Scientist: The target is an archaeal thioesterase superfamily protein: MDEQEIIEQLVNRDAFMNYVGIRTKILGEGKAESVLQLEEKHMRLGNFLNGGVICSLVDIAGGTAVLSTSKRNQVTTDLHINFLNPLSKSPARAVGEVIRKGKNICVAKVEVFDGEGKLCAFATGSWFIFRD
The starting minibinder is: SESDGTGTPEQRAERRMKRVILKAAVRVGYVRDPAATDPSAPDALEVKEDAERKVDEVYDALMQ

Predicted structure:
């Protein structure tokens, strides 16, 4: 039983992410992918994916990438997101990758693609790692 | 001690795996640790039951 498999299962038991419909996979140490099949409830006025849903994809994909390295409880300290293109083609796919691994602060980048592989958002974020 | 050695080899292996899952879940903050919770605390039963349920769910998913 690989510890990454256990952590992946724990991530996918998050009540809010399940409510949204986001599924997350650890692709390797420091890398994760979160996928959302688009439904009417996710769409904003103008029939594009709600920016808040994109923020959720960014947070879980980046956070899971960090969690796969630290394996410790953490909180998001900041996200900076550029919305590059409207997203309307299902699924939305977020790929998080750790770019800086500090003792208490980890930094990750996150890219969000539509179902045709178009880059729709680019983000960086930081997570504080609790070391009790 | 929690490891009393009872049960079939399969039951013992299941208990060991659930302990591994529990330790990981505590470490990543998914559950509060029942062993670190005062048994007389007002929420002690809720902590224990929440941890057991979540561990069982993860175990079942992994063993499919």
């Amino acid at each position: 039983m690989d510890e990454q498999e256990i952590i992946e299962q724990l991530v996918n038991r998050d009540a809010f992410m399940n409510y949204v419909g986001i599924r997350t996979k650890i692709l390797g140490e420091g890398k994760a992918e979160s996928v959302l099949q688009l439904e009417e409830k996710h769409m904003r006025l103008g029939n594009f994916l709600n920016g808040g849903v994109i923020c959720s994809l960014v947070d879980i994909a980046g956070g899971t990438a960090v969690l796969s390295t630290s394996k410790r409880n953490q909180v998001t300290t900041d996200l900076h997101i550029n919305f590059l293109n409207p997203l309307s083609k299902s699924p939305a796919r977020a790929v998080g990758e750790v770019i800086r691994k500090g003792k208490n602060i980890c930094v990750a980048k996150v890219e969000v693609f539509d179902g045709e592989g178009k880059l729709c958002a680019f983000a960086t974020g930081s997570w504080f790692i609790f070391r009790d | 001690s929690e490891s009393d050695g009872t049960g079939t080899p399969e039951q013992r292996a299941e208990r060991r795996m659930k302990r591994v899952i529990l330790k990981a879940a505590v470490r990543v903050g998914y559950v509060r640790d029942p062993a670190a919770t005062d048994p007389s605390a007002p929420d002690a039963l809720e902590v224990k039951e929440d941890a057991e349920r979540k561990v069982d769910e993860v175990y079942d998913a992994l063993m499919q």

Colleague: All the structures and binding effects here come from computation, not measurement.

Scientist: What does I21V do? The binder's Ile21, in helix 1, rests against the target's Ile6.

Colleague: Predicted binding is essentially unchanged. Valine still reaches Ile6, so the extra methyl group seems dispensable. The starting sequence remains the working design.

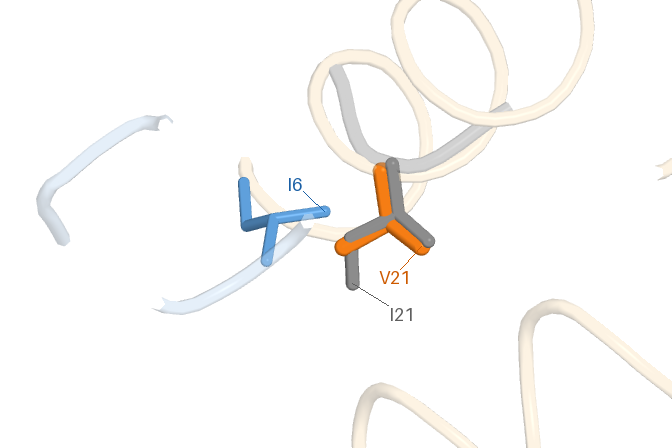
I21V beside target Ile6, with the old side chain gray, the new one orange and target residues blue. Here and below, any dashes link polar atoms that lie close in one sampled model; the text counts only contacts that most of the models share.

Scientist: And A24P? Ala24, in the same helix, only grazes target Glu3, Ile6 and Leu10.

Colleague: The modelled interface deteriorates sharply, and the binder can't be placed reliably. Proline lacks the backbone NH that a helix needs, so it probably distorts this segment.

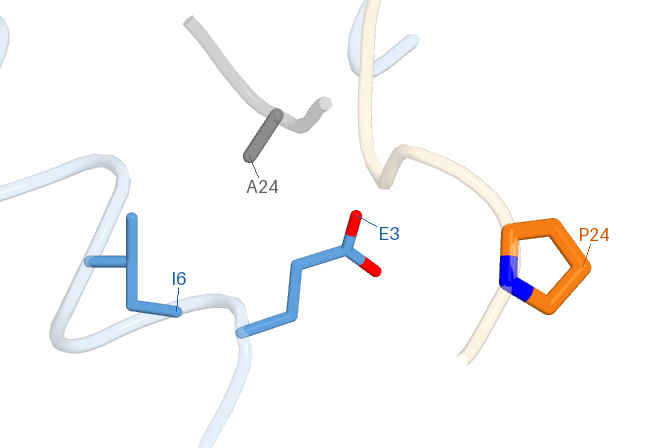
A24P overlaid on the earlier pose, near target Glu3 and Ile6.

Scientist: What about G29L? Gly29, in the binder's loop, brushes target Asn73.

Colleague: Predicted binding is greatly reduced, with no dependable arrangement of the complex. Glycine may allow a turn that leucine resists, or a side chain may not fit.

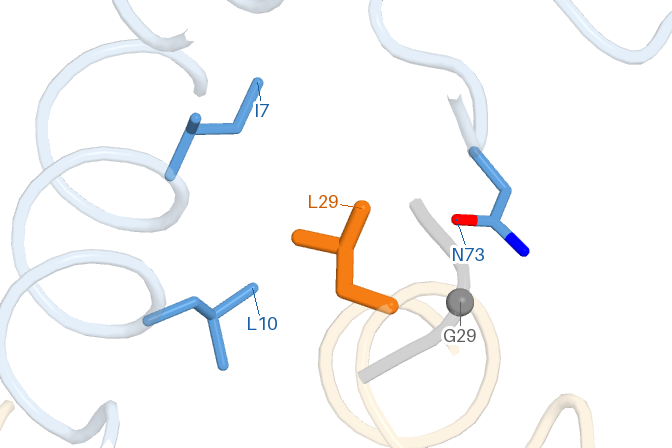
G29L overlaid on the earlier pose, near target Ile7, Leu10 and Asn73.

Scientist: M17D replaces a helix 1 methionine lying against the target's Met1. What happens?

Colleague: Predicted binding is improved, and M17D enters the working design. Asp17 still touches Met1, now joined by binder Ile21 and Tyr59, while binder Arg27 stops packing against target Lys71. Perhaps the shorter side chain lets Met1 settle between the helices.

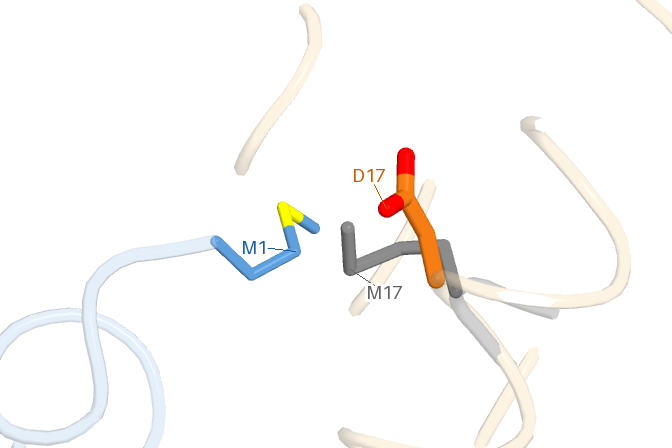
M17D beside target Met1.

Scientist: How does A25I fare, where helix 1 meets target Leu10?

Colleague: The modelled interface deteriorates severely, leaving no trustworthy pose. Isoleucine branches right beside the backbone, which may be awkward at such close quarters.

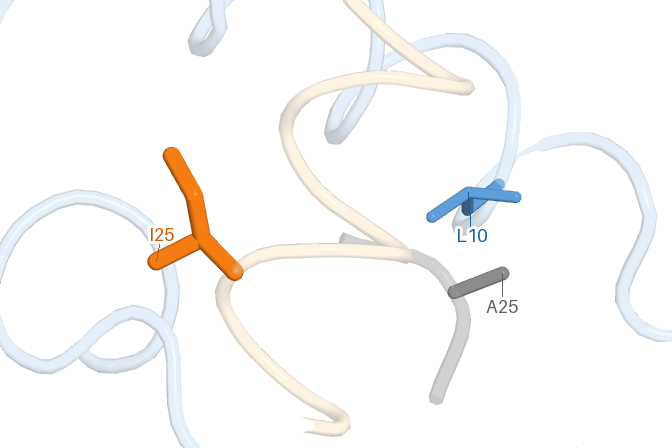
A25I overlaid on the earlier pose, beside target Leu10.

Scientist: Take V58A/L62R, in helix 2. Val58 contacts target Gln9, and Leu62 lies against target Met1, Glu5, Ile6 and Gln9.

Colleague: Predicted binding is much reduced. Ala58 only skims target Leu10. Arg62 keeps Met1 and Gln9 and forms a salt bridge with Glu5, but loses Ile6, and binder Tyr59 leaves Met1. Lost hydrophobic packing probably outweighs the charge pair, though neither replacement can be blamed alone.

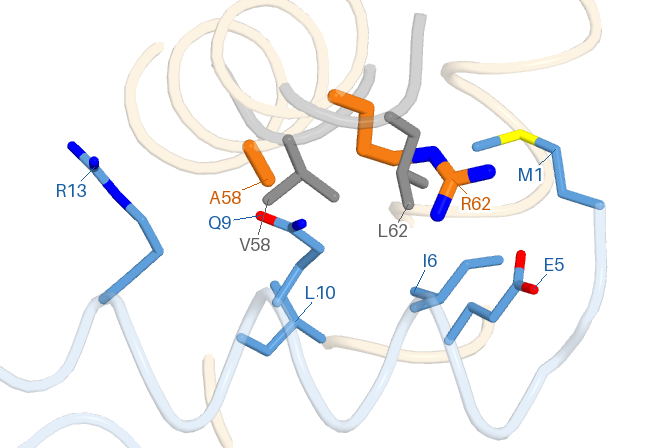
V58A/L62R with target Met1, Glu5, Ile6, Gln9, Leu10 and Arg13.

Scientist: And V28Y? Val28, at the end of helix 1, sits against target Leu67 and Lys71.

Colleague: This variant reduces predicted binding. Tyr28 keeps those partners, hydrogen-bonds to target Glu3 and reaches Ile7 and Arg72. Binder Tyr30 trades target Arg13 for Val11 and Leu67, and binder Tyr59 loses target Met1. Accommodating the ring may cost more than the added contacts return.

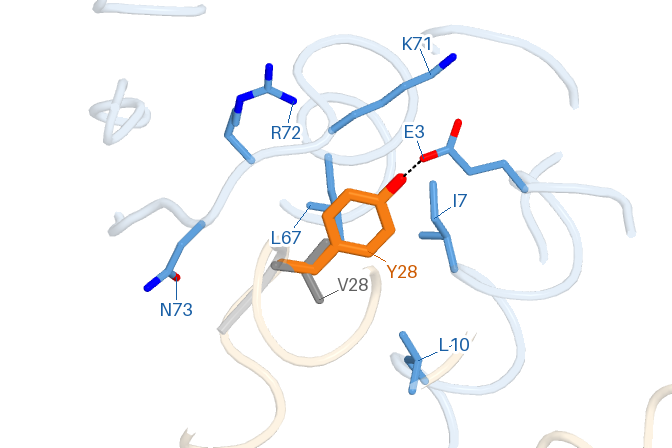
V28Y among target Glu3, Ile7, Leu67, Lys71 and Arg72.

Scientist: What of A13Q, at a helix 1 position with no lasting target contact?

Colleague: Predicted binding stays about level. Glutamine finds no steady partner either, presumably because it lies outside the interface.

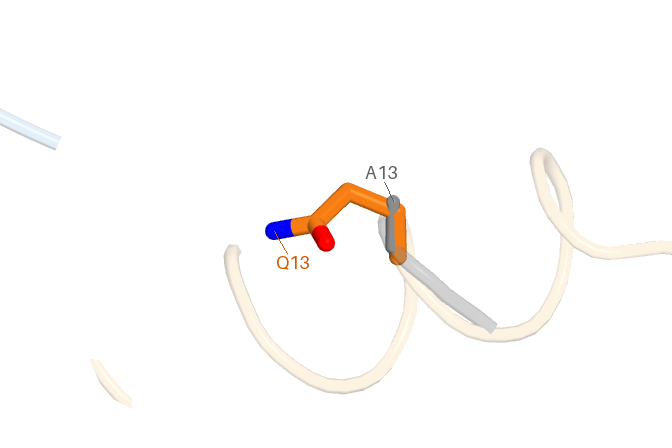
A13Q, with no target residue near enough to draw.

Scientist: V28S puts serine in place of the valine touching target Leu67 and Lys71. What follows?

Colleague: Predicted binding is about the same, so valine stays. Ser28 makes only glancing contacts. Binder Tyr30 swaps target Arg13 for Val11, binder Val58 gains target Leu10, and binder Tyr59 loses target Met1. Valine's packing may matter little, or these shifts may compensate.

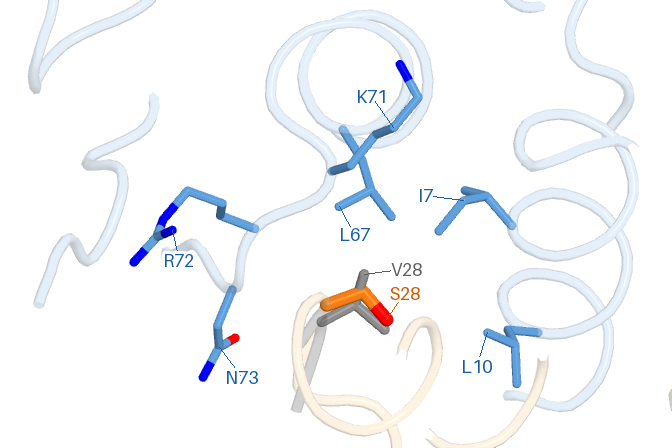
V28S among target Ile7, Leu10, Leu67, Lys71, Arg72 and Asn73.

Scientist: What about A25V/R27E, both in helix 1? Ala25 touches target Leu10. Arg27 forms a salt bridge with target Glu3, hydrogen-bonds to the backbones of Lys71 and Asn73, and lies against the similarly charged Arg72.

Colleague: The modelled interface deteriorates drastically, and no convincing complex emerges. Glutamate could repel Glu3, and valine branches as isoleucine does, so either or both could be responsible.

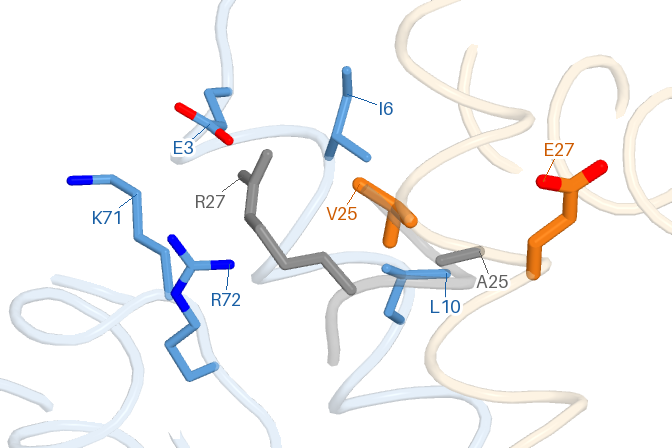
A25V/R27E overlaid on the earlier pose, near target Glu3, Ile6, Leu10, Lys71 and Arg72.

Scientist: And E2S/A25M? Glu2, in the binder's opening loop, has no steady partner, while Ala25 meets target Leu10.

Colleague: The modelled interface improves, and both replacements join M17D in the working design. Ser2 stays unengaged and Met25 rests on Leu10. Binder Arg27 packs against target Lys71 again, binder Val28 gains target Arg72, and binder Val58 takes over from Tyr30 against target Arg13. Flexible, unbranched methionine plausibly fits where isoleucine couldn't, but its effect isn't separated from that of E2S.

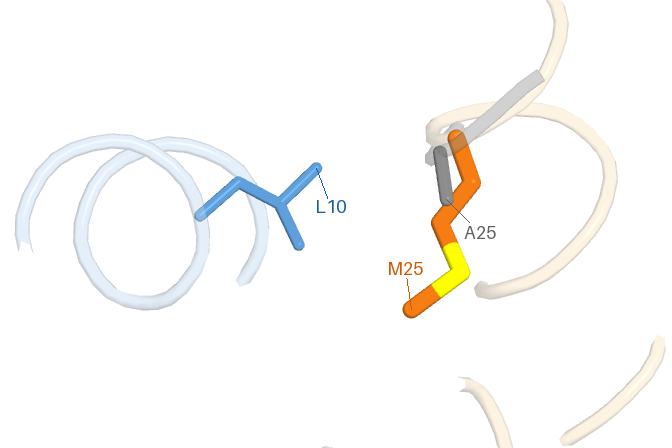
A25M beside target Leu10.

Scientist: How does R27A/Y30E do? Arg27 engages target Glu3, Lys71, Arg72 and Asn73, and Tyr30, in the binder's loop, leans on target Leu10.

Colleague: Predicted binding is reduced. Ala27 keeps the Asn73 backbone bond and touches target Ile7 and Lys71, but Glu30 has no stable partner, and binder Val28 loses its packing. Target Glu3 now meets binder Val20 and forms a salt bridge with binder Lys23. That apparently can't offset the combined losses.

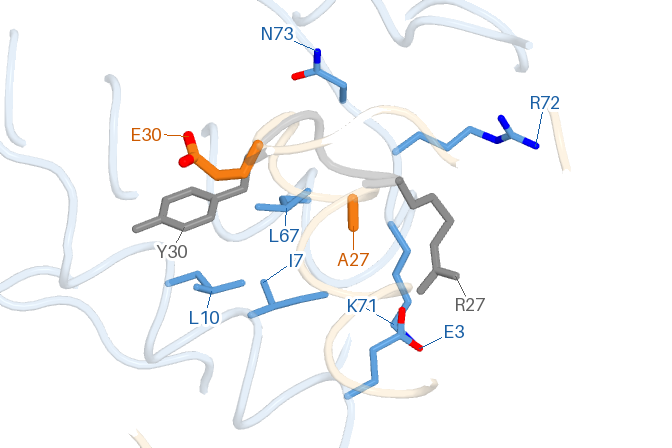
R27A/Y30E with target Glu3, Ile7, Leu10, Lys71, Arg72 and Asn73.

Scientist: And Y30H, at that same loop contact with target Leu10?

Colleague: The modelled interface deteriorates. His30 still touches Leu10, but binder Val58 loses target Arg13. A smaller, more polar ring probably covers the leucine less well.

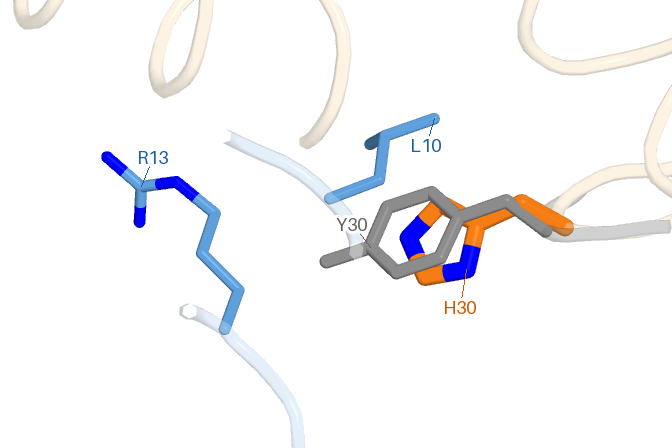
Y30H near target Leu10 and Arg13.

Scientist: What does V28T do, now that Val28 contacts target Leu67, Lys71 and Arg72?

Colleague: It leaves predicted binding roughly unchanged, and valine is retained. Threonine touches those residues only lightly. As with serine, a small polar side chain seems acceptable here.

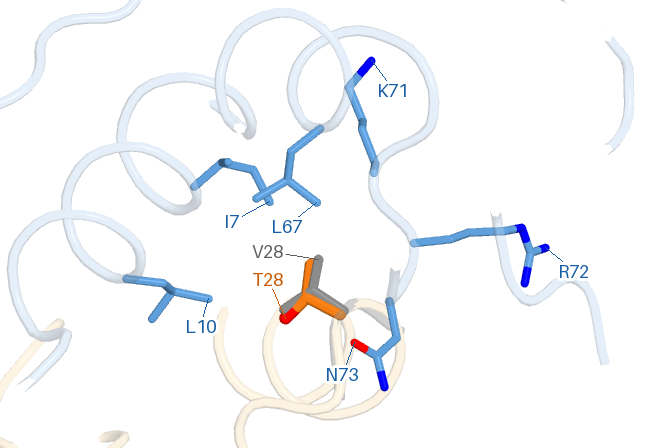
V28T among target Leu10, Leu67, Lys71, Arg72 and Asn73.

Scientist: How about D56S? Asp56, in helix 2, makes no consistent target contact.

Colleague: There's no appreciable change in predicted binding, so Asp56 stays. Serine is equally unengaged, suggesting the charge matters little.

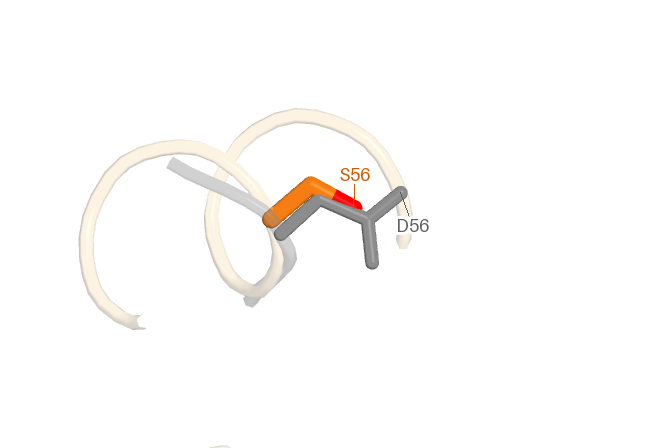
D56S, with no target residue close enough to show.

Scientist: And V47I, also in helix 2 and without a regular target partner?

Colleague: Predicted binding holds steady, and the replacement isn't kept. Isoleucine likely sits too far from the target to contribute.

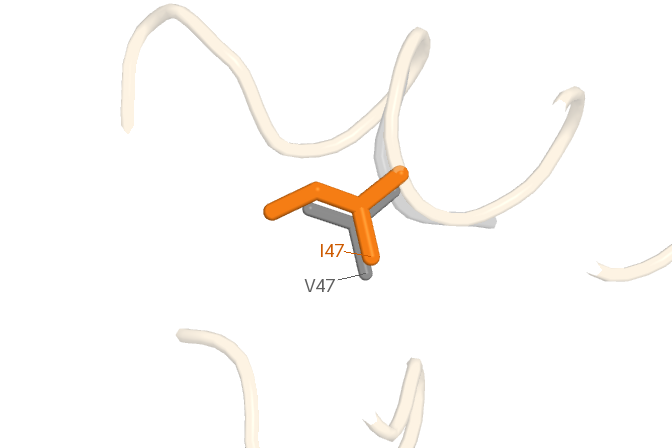
V47I, with no target residue within drawing range.

Scientist: What happens with A24V? Binder Ala24 just brushes target Glu3 and Ile6.

Colleague: Predicted binding is improved, so the working design takes A24V. Val24 packs against both residues, and binder Val20 gains target Met1, though binder Val58 loses target Gln9. Valine seems to fill a small gap while preserving the backbone hydrogen bonding that proline would interrupt.

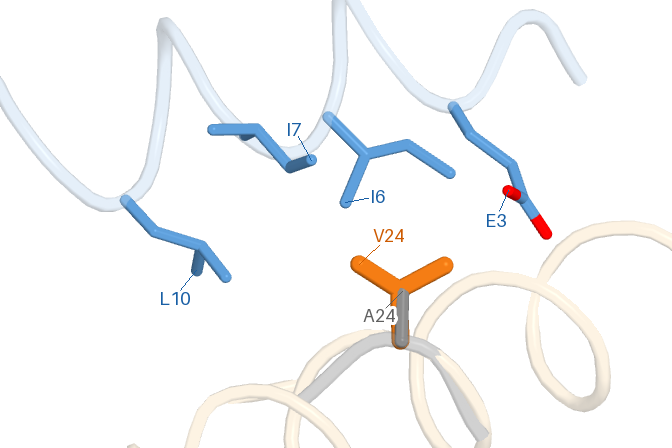
A24V with target Glu3, Ile6, Ile7 and Leu10.

Scientist: And V28L, replacing the valine against target Leu67, Lys71 and Arg72?

Colleague: The modelled interface deteriorates greatly. Leu28 keeps those contacts and adds a backbone hydrogen bond to target Asn73. In helix 2, binder Val58 and Ala61 gain target Gln9, but target Arg13 loses its packing with Val58 and its backbone hydrogen bond with binder Glu57. The longer side chain may shift the whole binder, although the contacts don't clearly explain why leucine costs more than tyrosine did.

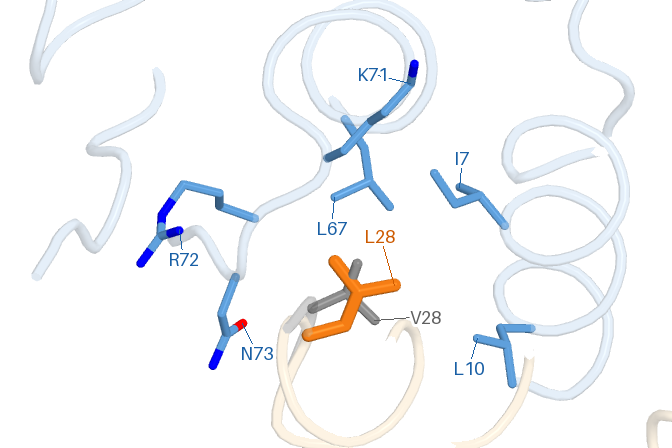
V28L among target Ile7, Leu10, Leu67, Lys71, Arg72 and Asn73.

Scientist: Which design is best overall?

Colleague: The one carrying E2S/M17D/A24V/A25M. Its interface is modelled with confidence, and predicted binding is greatly improved over the start.
Its sequence is: SSSDGTGTPEQRAERRDKRVILKVMVRVGYVRDPAATDPSAPDALEVKEDAERKVDEVYDALMQ

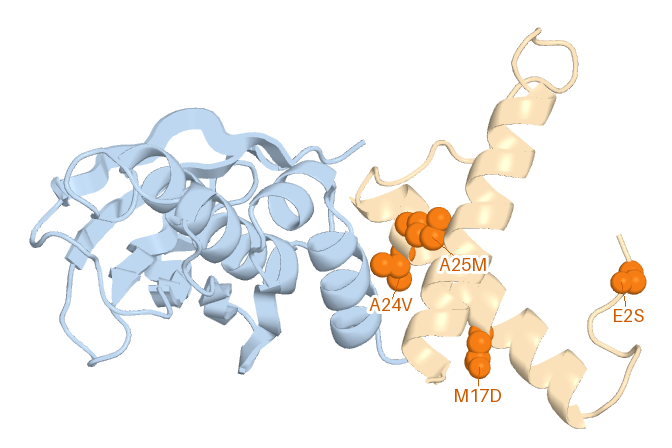
The final complex, with the target pale blue, the binder pale orange and the side chains of E2S/M17D/A24V/A25M as orange spheres.

Scientist: So what does this target want from a binder?

Colleague: The predictions favor well-fitted hydrophobic cover for the target's Met1, Ile6 and Leu10. Binder Val20, Ile21, Tyr59 and Leu62 gather around Met1, with aspartate preferred over methionine at 17. Compact Val24 fits against target Glu3 and Ile6, while flexible Met25 and aromatic Tyr30 cover Leu10.

Polar contacts frame that patch. Binder Arg27 pairs with target Glu3 and bonds backbone to backbone with Asn73, and binder Glu57 pairs with target Arg13, which binder Val58 also touches. Neither charge was varied alone, so their importance is inferred. Binder position 28 favors a small side chain, with valine, threonine and serine faring similarly.

In the binder, the predictions argue against proline at 24, isoleucine at 25, leucine or tyrosine at 28, leucine in place of Gly29 and histidine at 30, as well as the pairs A25V/R27E, R27A/Y30E and V58A/L62R. They favor filling small gaps while preserving the surrounding fit, and a new hydrogen bond or salt bridge is no guarantee of improvement.